The target is a cupin domain-containing protein from Nocardioides, or possibly one domain of it. The binding site combines strand and loop residues with a largely nonpolar helical surface.

Target sequence: MAHRRGVARGSETTMRSSSTETTEGLEWGDLLVEFETFPAGLDTAPLLRGLPGDACPCPHWGYVLRGSFVVRYADHEETVSAGDAFYLQPGHVPVFLEETEMIEFSPITKMAEVMEVVTANATELEGVPWG

Starting binder: DLDGFSADQKASIYFNEDGDIAQVFIKLDADANPSDDEILSFARRRFPDELKDYEASSVELLNIPFVDATLAIVIFRRKQ

The two are predicted to dock like this:
Amino acid sequence: MAHRRGVARGSETTMRSSSTETTEGLEWGDLLVEFETFPAGLDTAPLLRGLPGDACPCPHWGYVLRGSFVVRYADHEETVSAGDAFYLQPGHVPVFLEETEMIEFSPITKMAEVMEVVTANATELEGVPWG
Amino acid sequence: DLDGFSADQKASIYFNEDGDIAQVFIKLDADANPSDDEILSFARRRFPDELKDYEASSVELLNIPFVDATLAIVIFRRKQ
């Protein structure tokens, strides 16, 4: 595997393969630090149902290592690409047009709340909606 | 099961508005690391009628922080 950029320093957490890589709760102060790879074609909208505005209320800061994604907001969209540092304000819905690898920083408490909803949507029997 | 998935494995499928993309999410134990082929095989067994006109285009594993779980994510596209 090619050398991975942006590996967090000062953490003792063991890293997994970048294609499926997750970090076990790398916590820097009150922020969760994540290295993530998202598949091409993923629209996160179904996972965010039930949150305010059916969108993610957790702010994220980060940097895109490769790929690109579109961030949908209620009134506009933004494209974030490799080489960009980004801020995702509350109310965002990411859509990954290609495989995208990034580092992301998120408030721990808010992220935990969001992940409960995401997990429920990913595993509940509601899940064959029409668009 | 042959590939370590159970018949009652928690999973979901979602279609986009146009119906040209299907997204399958599969909940796994946090330390699970099945191969892409094992994930794809399960998705097709779990949603056979739904996926018969689709072909897989990507597979990823995503750890879910704060929930002791990993999601397998499979993106399918309608066959040309």
């Amino acid at each position: 595997m090619a050398h991975r950029r942006g590996v967090a320093r000062g953490s003792e957490t063991t890293m997994r393969s970048s294609s499926t890589e997750t970090t076990e709760g790398l916590e820097w102060g009150d922020l969760l630090v994540e290295f993530e790879t998202f598949p091409a074609g993923l629209d996160t909208a179904p996972l965010l149902r039930g949150l305010p505005g059916d969108a993610c209320p957790c702010p994220h800061w980060g940097y895109v290592l490769r790929g690109s994604f579109v961030v949908r907001y209620a009134d506009h969209e933004e494209t974030v690409s490799a080489g960009d540092a980004f801020y995702l304000q509350p109310g965002h819905v990411p859509v990954f047009l290609e495989e995208t690898e990034m580092i992301e920083f998120s408030p721990i408490t808010k992220m935990a709340e969001v992940m409960e909803v995401v997990t429920a949507n990913a595993t509940e029997l509601e899940g064959v909606p029409w668009g | 099961d042959l590939d370590g998935f159970s018949a009652d494995q928690k999973a979901s499928i979602y279609f986009n508005e146009d119906g040209d993309i299907a997204q399958v999410f599969i909940k796994l134990d946090a330390d699970a690391n099945p191969s892409d082929d094992e994930i794809l095989s399960f998705a097709r067994r779990r949603f056979p009628d739904e996926l018969k006109d689709y072909e897989a285009s990507s597979v990823e594993l995503l750890n879910i922080p704060f929930v002791d779980a990993t999601l397998a994510i499979v993106i399918f596209r309608r066959k040309q």

The binder's strands lie against the target's Pro39, Leu42 and Ala122, while a binder loop reaches Leu32 and Met115. All structures and outcomes here are computed, and none has been tested experimentally. Each trial mutates the template, the best binder so far, and its mutations are discarded unless it becomes the new template.

## Trial 1

Q: Binder loop residue Glu17 grazes the target's Gly131, and strand residue Ile75 packs on its Pro39, Gly41 and Leu42. What do E17N and I75W do?

A: Predicted binding is far weaker, with no reliable pose. Tryptophan may be too large to lie against this loop, though losing Glu17 could also matter.

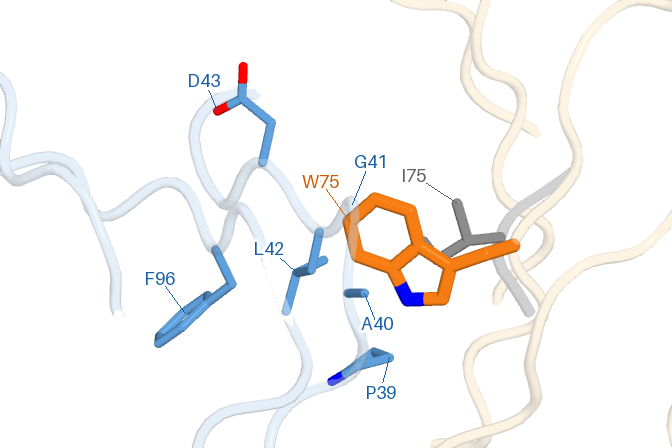
I75W overlaid on the template near target Pro39, Gly41 and Leu42, with the old side chain gray, the new one orange and target residues blue. Throughout, dashed lines are the polar contacts of just the one model drawn; the text counts only contacts that most of the models share.

## Trial 2

Q: On the binder's strands, Phe25 touches target Leu42, Leu47 and Ala122, Leu71 touches Ala122, and Leu61 has no steady partner. How do F25Y, L61M and L71F fare?

A: They are predicted to be tolerated. In a shifted pose, Tyr25 trades Leu42 for Leu125 and Phe71 adds Thr119, but binder Tyr14 and Ser58 lose hydrogen bonds. Gains and losses may cancel.

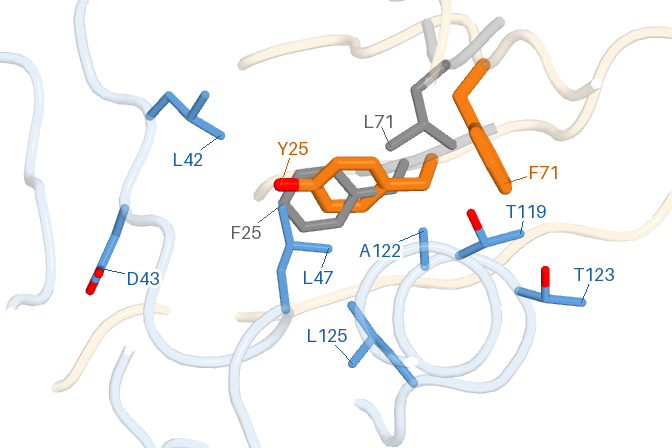
F25Y and L71F near target Leu47, Thr119, Ala122 and Leu125.

## Trial 3

Q: In the binder's loops, Ala30 makes no lasting target contact and Ile64 rests on target Met115. What follows from A30P and I64T?

A: The variant is predicted to bind more tightly and becomes the template. Thr64 still touches Met115, Pro30 stays off the target, and the pose shifts, costing binder Ser58 its hydrogen bond. Proline might stiffen its loop, but the contacts do not explain the gain.

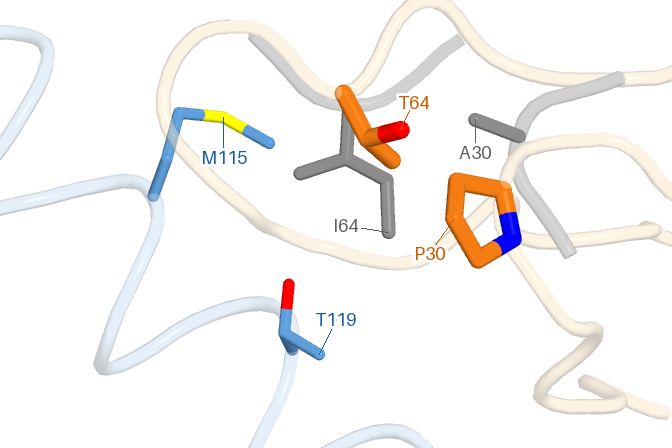
I64T and A30P, with target Met115 and Thr119.

## Trial 4

Q: Binder Glu17 now has no steady partner, while strand residue Leu62 packs on target Phe38. What about E17L with L62N?

A: The pair is expected to reduce affinity sharply. Asn62 only brushes Phe38, and Leu17 finds no partner. Lost nonpolar packing is one possible cause; another is that the binder's loop needs Glu17, which trial 1 also replaces.

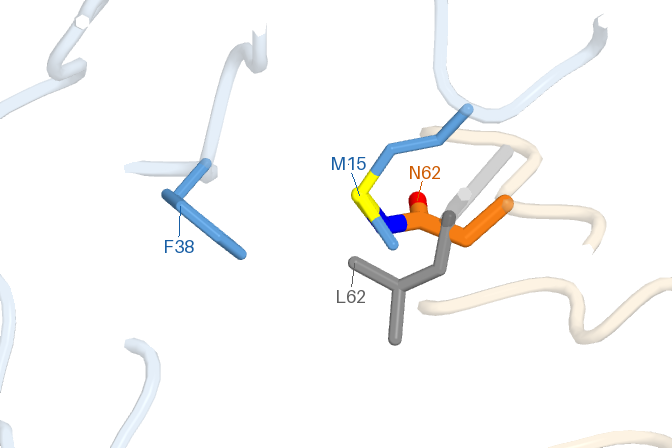
L62N beside target Met15 and Phe38.

## Trial 5

Q: Binder strand residue Gln23 touches target Leu42 and Asp43 and hydrogen-bonds to the Asp43 backbone. Loop residue Pro65 packs on target Leu32 and Met115. How do Q23R and P65M fare?

A: The variant is predicted to bind much worse, and its placement is uncertain. Arginine may not reproduce the backbone bond, despite the nearby acid, and methionine may loosen a loop that proline holds in shape.

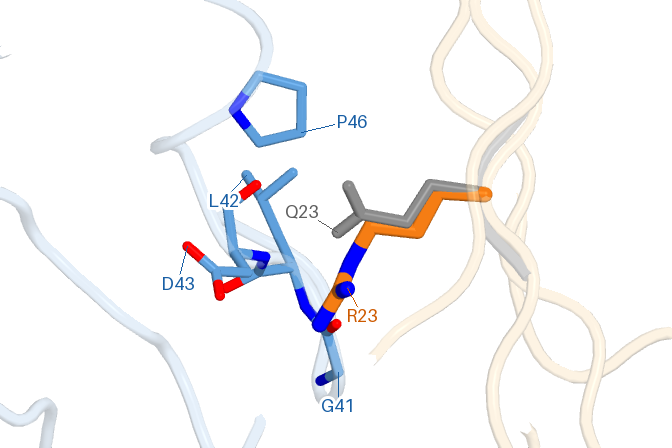
Q23R overlaid on the template near target Leu42 and Asp43.

## Trial 6

Q: On one binder strand, Leu71 packs on target Ala122 and Arg77 skims target Ala40 and Gly41. What do L71Y and R77Y do?

A: Predicted binding is weaker. Tyr71 leaves Ala122 for Thr119 and Thr123, while Tyr77 remains marginal. A ring at 71 is tolerated in trial 2, so the added hydroxyl or the loss of Arg77 is more suspect than bulk.

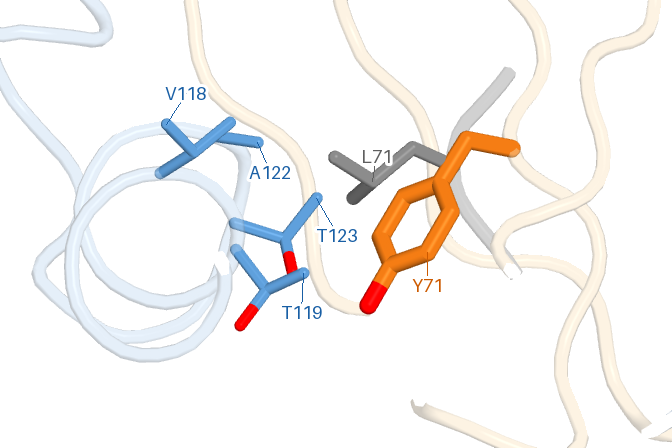
L71Y near target Thr119, Ala122 and Thr123.

## Trial 7

Q: Binder strand residues Ser12 and Tyr14 hydrogen-bond to the target backbone at Ala122 and Asn121, respectively. Tyr14 also packs on target Pro46, and Ser58 grazes Pro39 and Ala40. What follows from S12I, Y14E and S58I?

A: The set is predicted to be very damaging, and no dependable pose emerges. Losing the hydroxyls at 12 and 14 probably releases the target's helix, and glutamate is a poor substitute for a ring against proline.

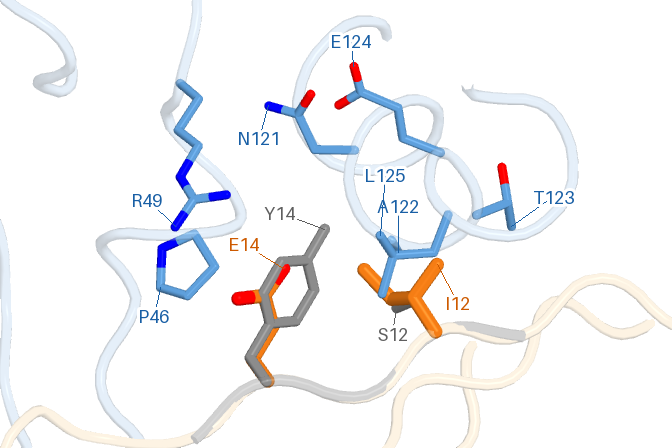
S12I and Y14E overlaid on the template near target Pro46, Asn121 and Ala122.

## Trial 8

Q: On the binder's strands, Leu62 touches target Phe38, Asn63 hydrogen-bonds to target Glu34 and the Phe35 backbone, and Thr70 has no steady partner. How do L62N, N63A and T70I fare?

A: Predicted binding is about unchanged. As the pose shifts, Asn62 bonds to the target's Thr37 backbone, Ala63 touches its Met15, and Ile70 stays clear. The new bond may offset those lost. L62N evidently need not bring the large penalty of trial 4.

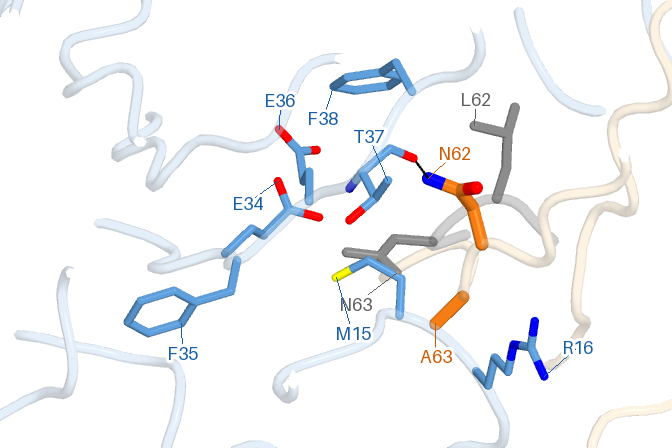
N63A and L62N near target Met15, Glu34, Phe35 and Thr37.

## Trial 9

Q: Binder strand residue Ile13 has no steady target contact, Gln23 bonds to the target's Asp43 backbone, and Arg77 skims its Ala40 and Gly41. What about I13K, Q23N and R77Y?

A: The variant is predicted to bind more weakly. Asn23 bonds to the Gly41 and Asp43 backbones, while Lys13 and Tyr77 gain nothing. The pose shifts, and binder Tyr14 swaps its bond to target Asn121 for one to Asp43. The shorter amide may pull the binder out of position, although R77Y is also shared with trial 6.

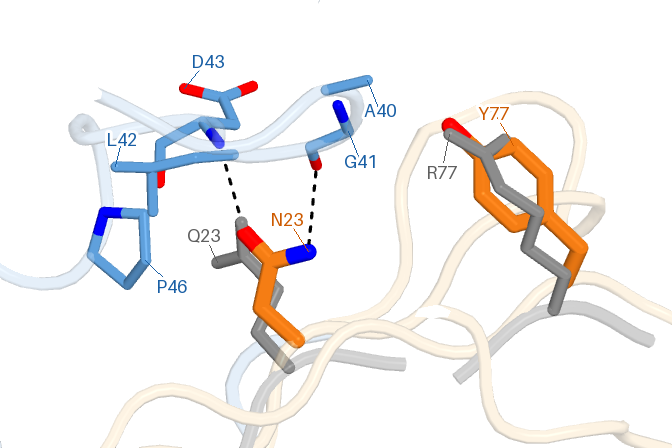
Q23N and R77Y near target Ala40, Gly41 and Asp43.

## Trial 10

Q: Binder strand residue Glu60 packs on target Pro39 close to Glu99, and Asn63 bonds to target Glu34 and Phe35. Loop residue Val67 touches target Met115 and Thr119. What do E60T, N63A and V67K do?

A: They are expected to enhance affinity, and this becomes the template. In a shifted pose, Thr60 keeps Pro39, Ala63 touches target Thr23, and Lys67 forms a salt bridge with target Glu24. Removing a repulsion and adding an attraction plausibly suit this acidic target, though neither is tested alone.

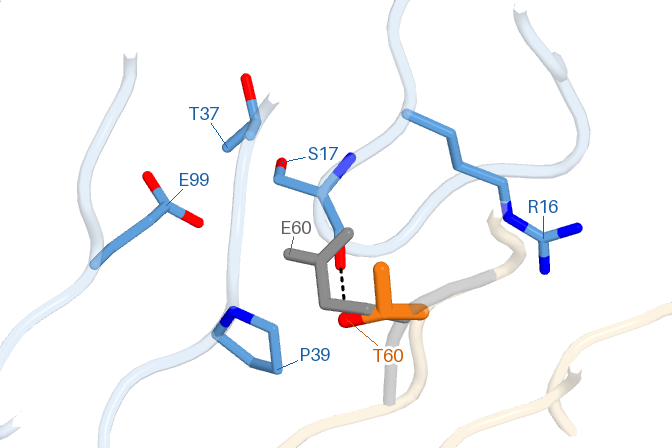
E60T near target Pro39 and Glu99.

## Trial 11

Q: In the binder's loops, Ser6 has no steady partner, Asn16 brushes target Trp130, and Asn33 rests on target Thr20. What follows from S6P, N16D and N33R?

A: The mutations are predicted to be tolerated. None of the new side chains holds a target contact, although binder Val59 gains a backbone bond to target Ser18. These positions seem peripheral.

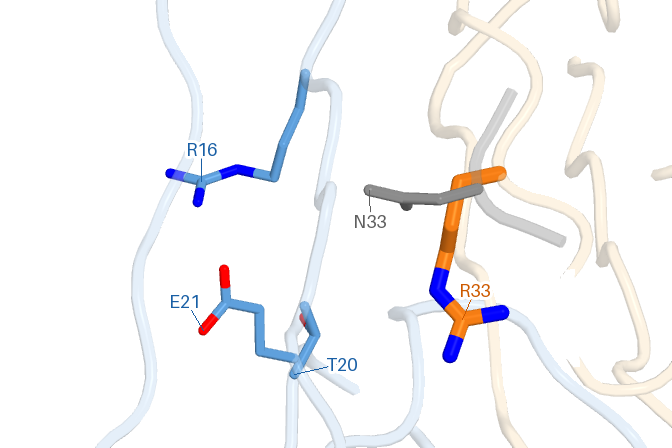
N33R near target Arg16, Thr20 and Glu21.

## Trial 12

Q: Binder Asn16 grazes target Trp130, and Leu62 packs on target Phe38. How does N16D fare with L62N?

A: This pair is predicted to bind worse. Asp16 has no partner, and Asn62 touches target Thr13 without the bond to Thr37. The shifted binder also loses the Lys67 salt bridge and Pro65's contact with target Met115. Since N16D is tolerated in trial 11, an unsatisfied Asn62 is the likelier cause.

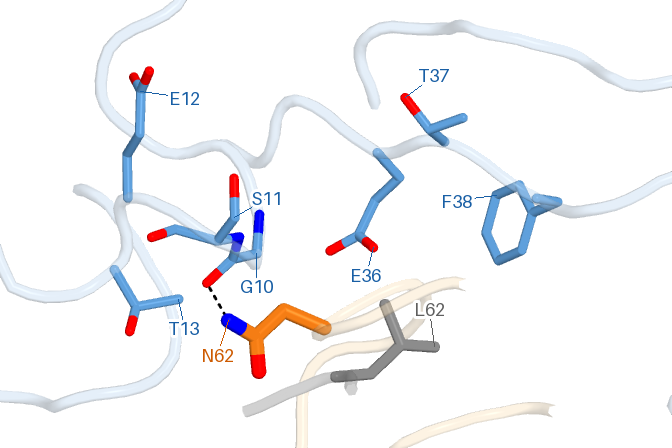
L62N near target Thr13, Thr37 and Phe38.

## Trial 13

Q: Binder Gln23 meets target Leu42 and Asp43, and Leu62 meets Phe38. What do Q23Y and L62Y do?

A: Predicted binding is much weaker. Tyr23 bonds to the target's Gly41 and Asp43 backbones, and Tyr62 leaves Phe38 to bond with Glu34 and Glu36. The pose shifts, so these bulky rings may make their hydrogen bonds at the expense of overall fit.

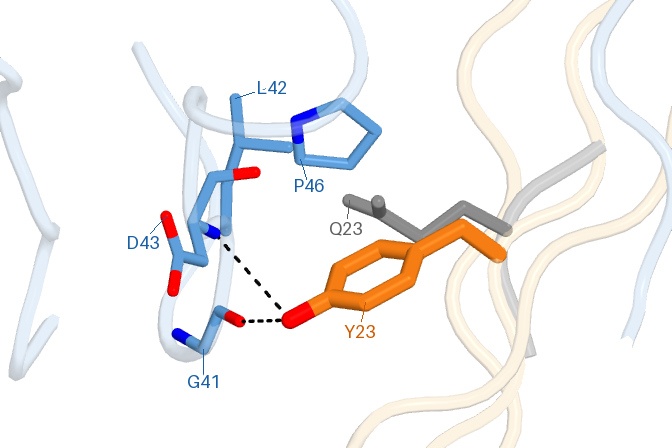
Q23Y near target Gly41, Leu42 and Asp43.

## Trial 14

Q: Binder Tyr14 packs on target Pro46 and Trp130, and Leu62 on Phe38. What about Y14A and L62I?

A: They are expected to reduce affinity greatly. The binder takes a different pose, with Ala14 on target Ala85 and Phe86, and Ile62 on Met15 and Phe35. Removing the ring probably removes an anchor, though isoleucine's branching may contribute.

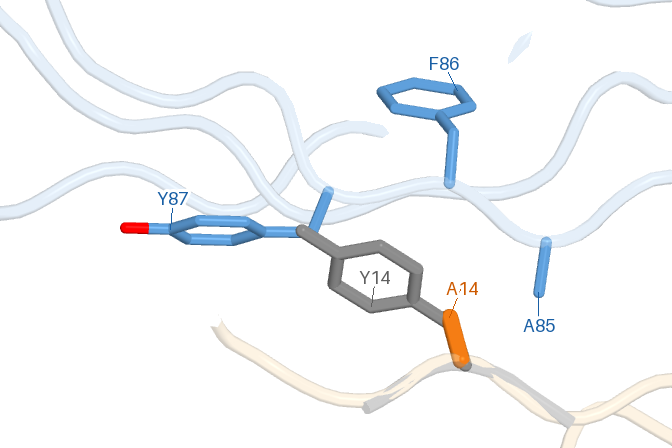
Y14A near target Ala85, Phe86 and Tyr87, with the old binder overlaid on the new pose.

## Trial 15

Q: Binder Leu62, Ala63 and Thr64 run from a strand into a loop, touching target Phe38, Thr23 and Met115, respectively. What follows from L62N, A63N and T64L?

A: The set is predicted to be advantageous and becomes the template. Asn62 bonds to the target's Thr37 backbone, the restored Asn63 makes only glancing contacts, and Leu64 packs on Met115. The pose shifts, and binder Lys67 exchanges target Glu24 for Glu116. Leucine should suit methionine's nonpolar side chain, and across its trials Asn62 seems acceptable only when it reaches Thr37.

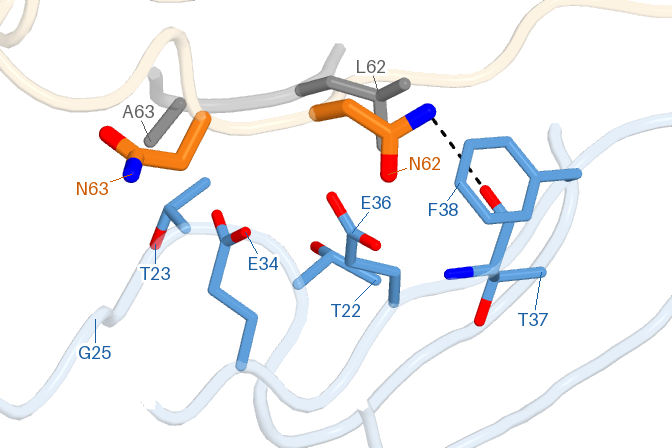
L62N and A63N near target Thr23, Glu34 and Thr37.

## Trial 16

Q: Binder Tyr14 packs on target Pro46 and bonds to the Asn121 backbone, Asn16 has no steady partner, and Thr60 touches target Pro39. How do Y14V, N16M and T60K fare?

A: The variant is predicted to bind far more weakly, with no trustworthy pose. Valine lacks tyrosine's reach and hydroxyl, which again points to position 14, although lysine may also fit poorly against Pro39.

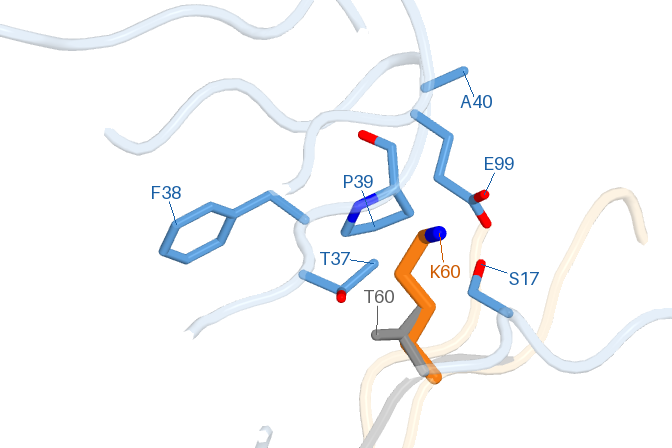
T60K overlaid on the template near target Pro39 and Glu99.

## Trial 17

Q: Binder strand residues Ala56 and Val59 have no steady target contacts. What do A56I and V59D do?

A: They are predicted to be highly damaging. Neither new residue engages the target, yet the pose shifts: binder Pro65 loses target Leu32 and Met115, and Phe66 loses Met111. Aspartate favors strands less than valine does and may distort the support for this loop.

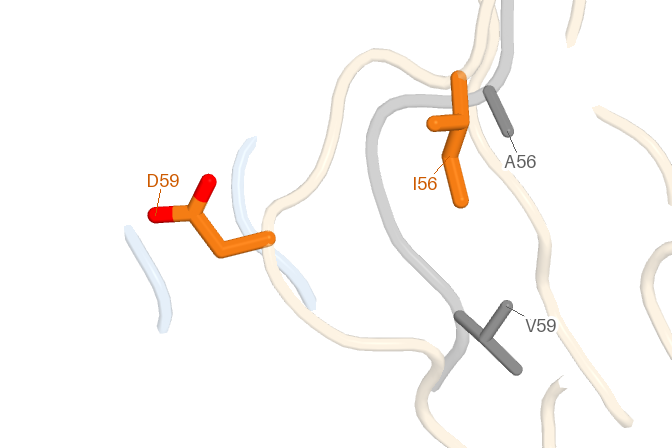
V59D and A56I, with the old binder overlaid on the new pose and no target residue close enough to draw.

## Trial 18

Q: Binder strand residue Phe15 and loop residue Asn33 both lack steady target partners. What about F15I and N33R?

A: Predicted binding stays about the same. The pose shifts, but neither residue gains a contact. Isoleucine preserves a nonpolar strand position, and Arg33 again appears peripheral.

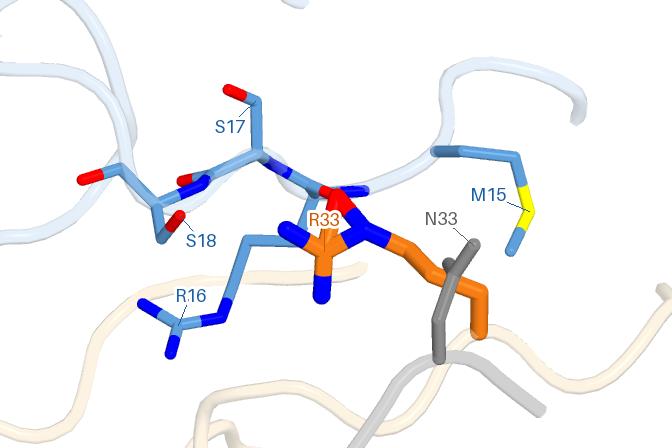
N33R near target Met15, Arg16 and Ser17.

## Trial 19

Q: Binder loop residue Phe66 packs among target Leu32, Ile108, Met111, Ala112 and Met115. On the strands, Ser58 brushes target Pro39 and Ile13 has no steady partner. What follows from I13F, S58V and F66V?

A: The variant is predicted to bind much worse. Val66 keeps only Ala112 and Met115, Val58 packs on Pro39, and Phe13 stays clear. The pose shifts, and binder Asn62 loses its bond to target Thr37. Valine is probably too small to fill the nonpolar patch.

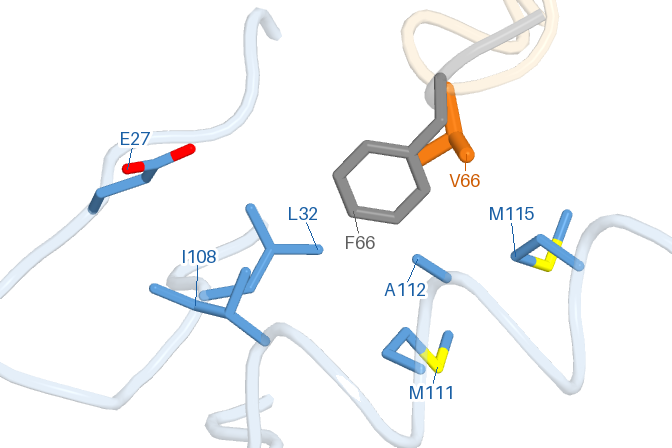
F66V near target Leu32, Ile108, Met111, Ala112 and Met115.

## What the target wants

The best design comes from trial 15 and differs from the start by A30P, E60T, L62N, I64L and V67K. Its modelled interface is confident, and it is predicted to bind far more tightly than the starting binder.

Final binder: DLDGFSADQKASIYFNEDGDIAQVFIKLDPDANPSDDEILSFARRRFPDELKDYEASSVTLNNLPFKDATLAIVIFRRKQ

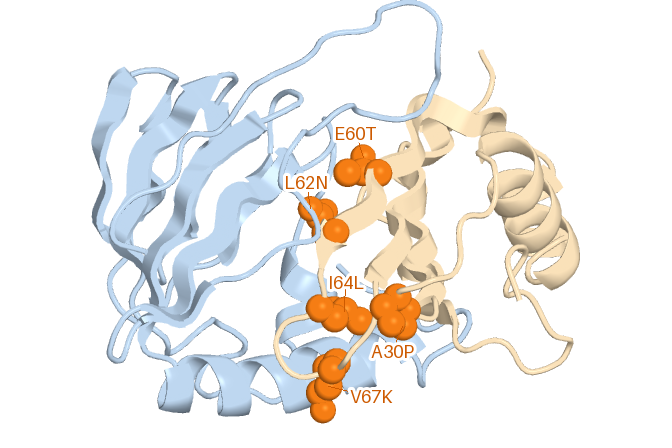
The whole final complex, with the target pale blue, the binder pale orange and side chains that differ from the start as orange spheres.

Because every trial combines mutations, individual preferences are inferences. The predictions favor a large nonpolar ring at binder position 66, with Leu64 and Pro65 beside it, covering the target surface around Leu32 and Met115. Binder Phe25, Ile73 and Ile75 supply nonpolar packing around target Leu42.

They also favor polar groups that reach the target's backbone: binder Ser12 to Ala122, Tyr14 to Asn121, Gln23 to Asp43, Arg77 to Ala40 and, when the neighboring residues allow it, Asn62 to Thr37. A small neutral residue at binder position 60 and lysine at 67 appear to suit the nearby target glutamates.

The changes to avoid are those that accompany weaker predicted binding: shrinking binder Tyr14 or Phe66, replacing Gln23 or Glu17, putting bulky rings at 62 or 75, and placing an acid in the strand at 59.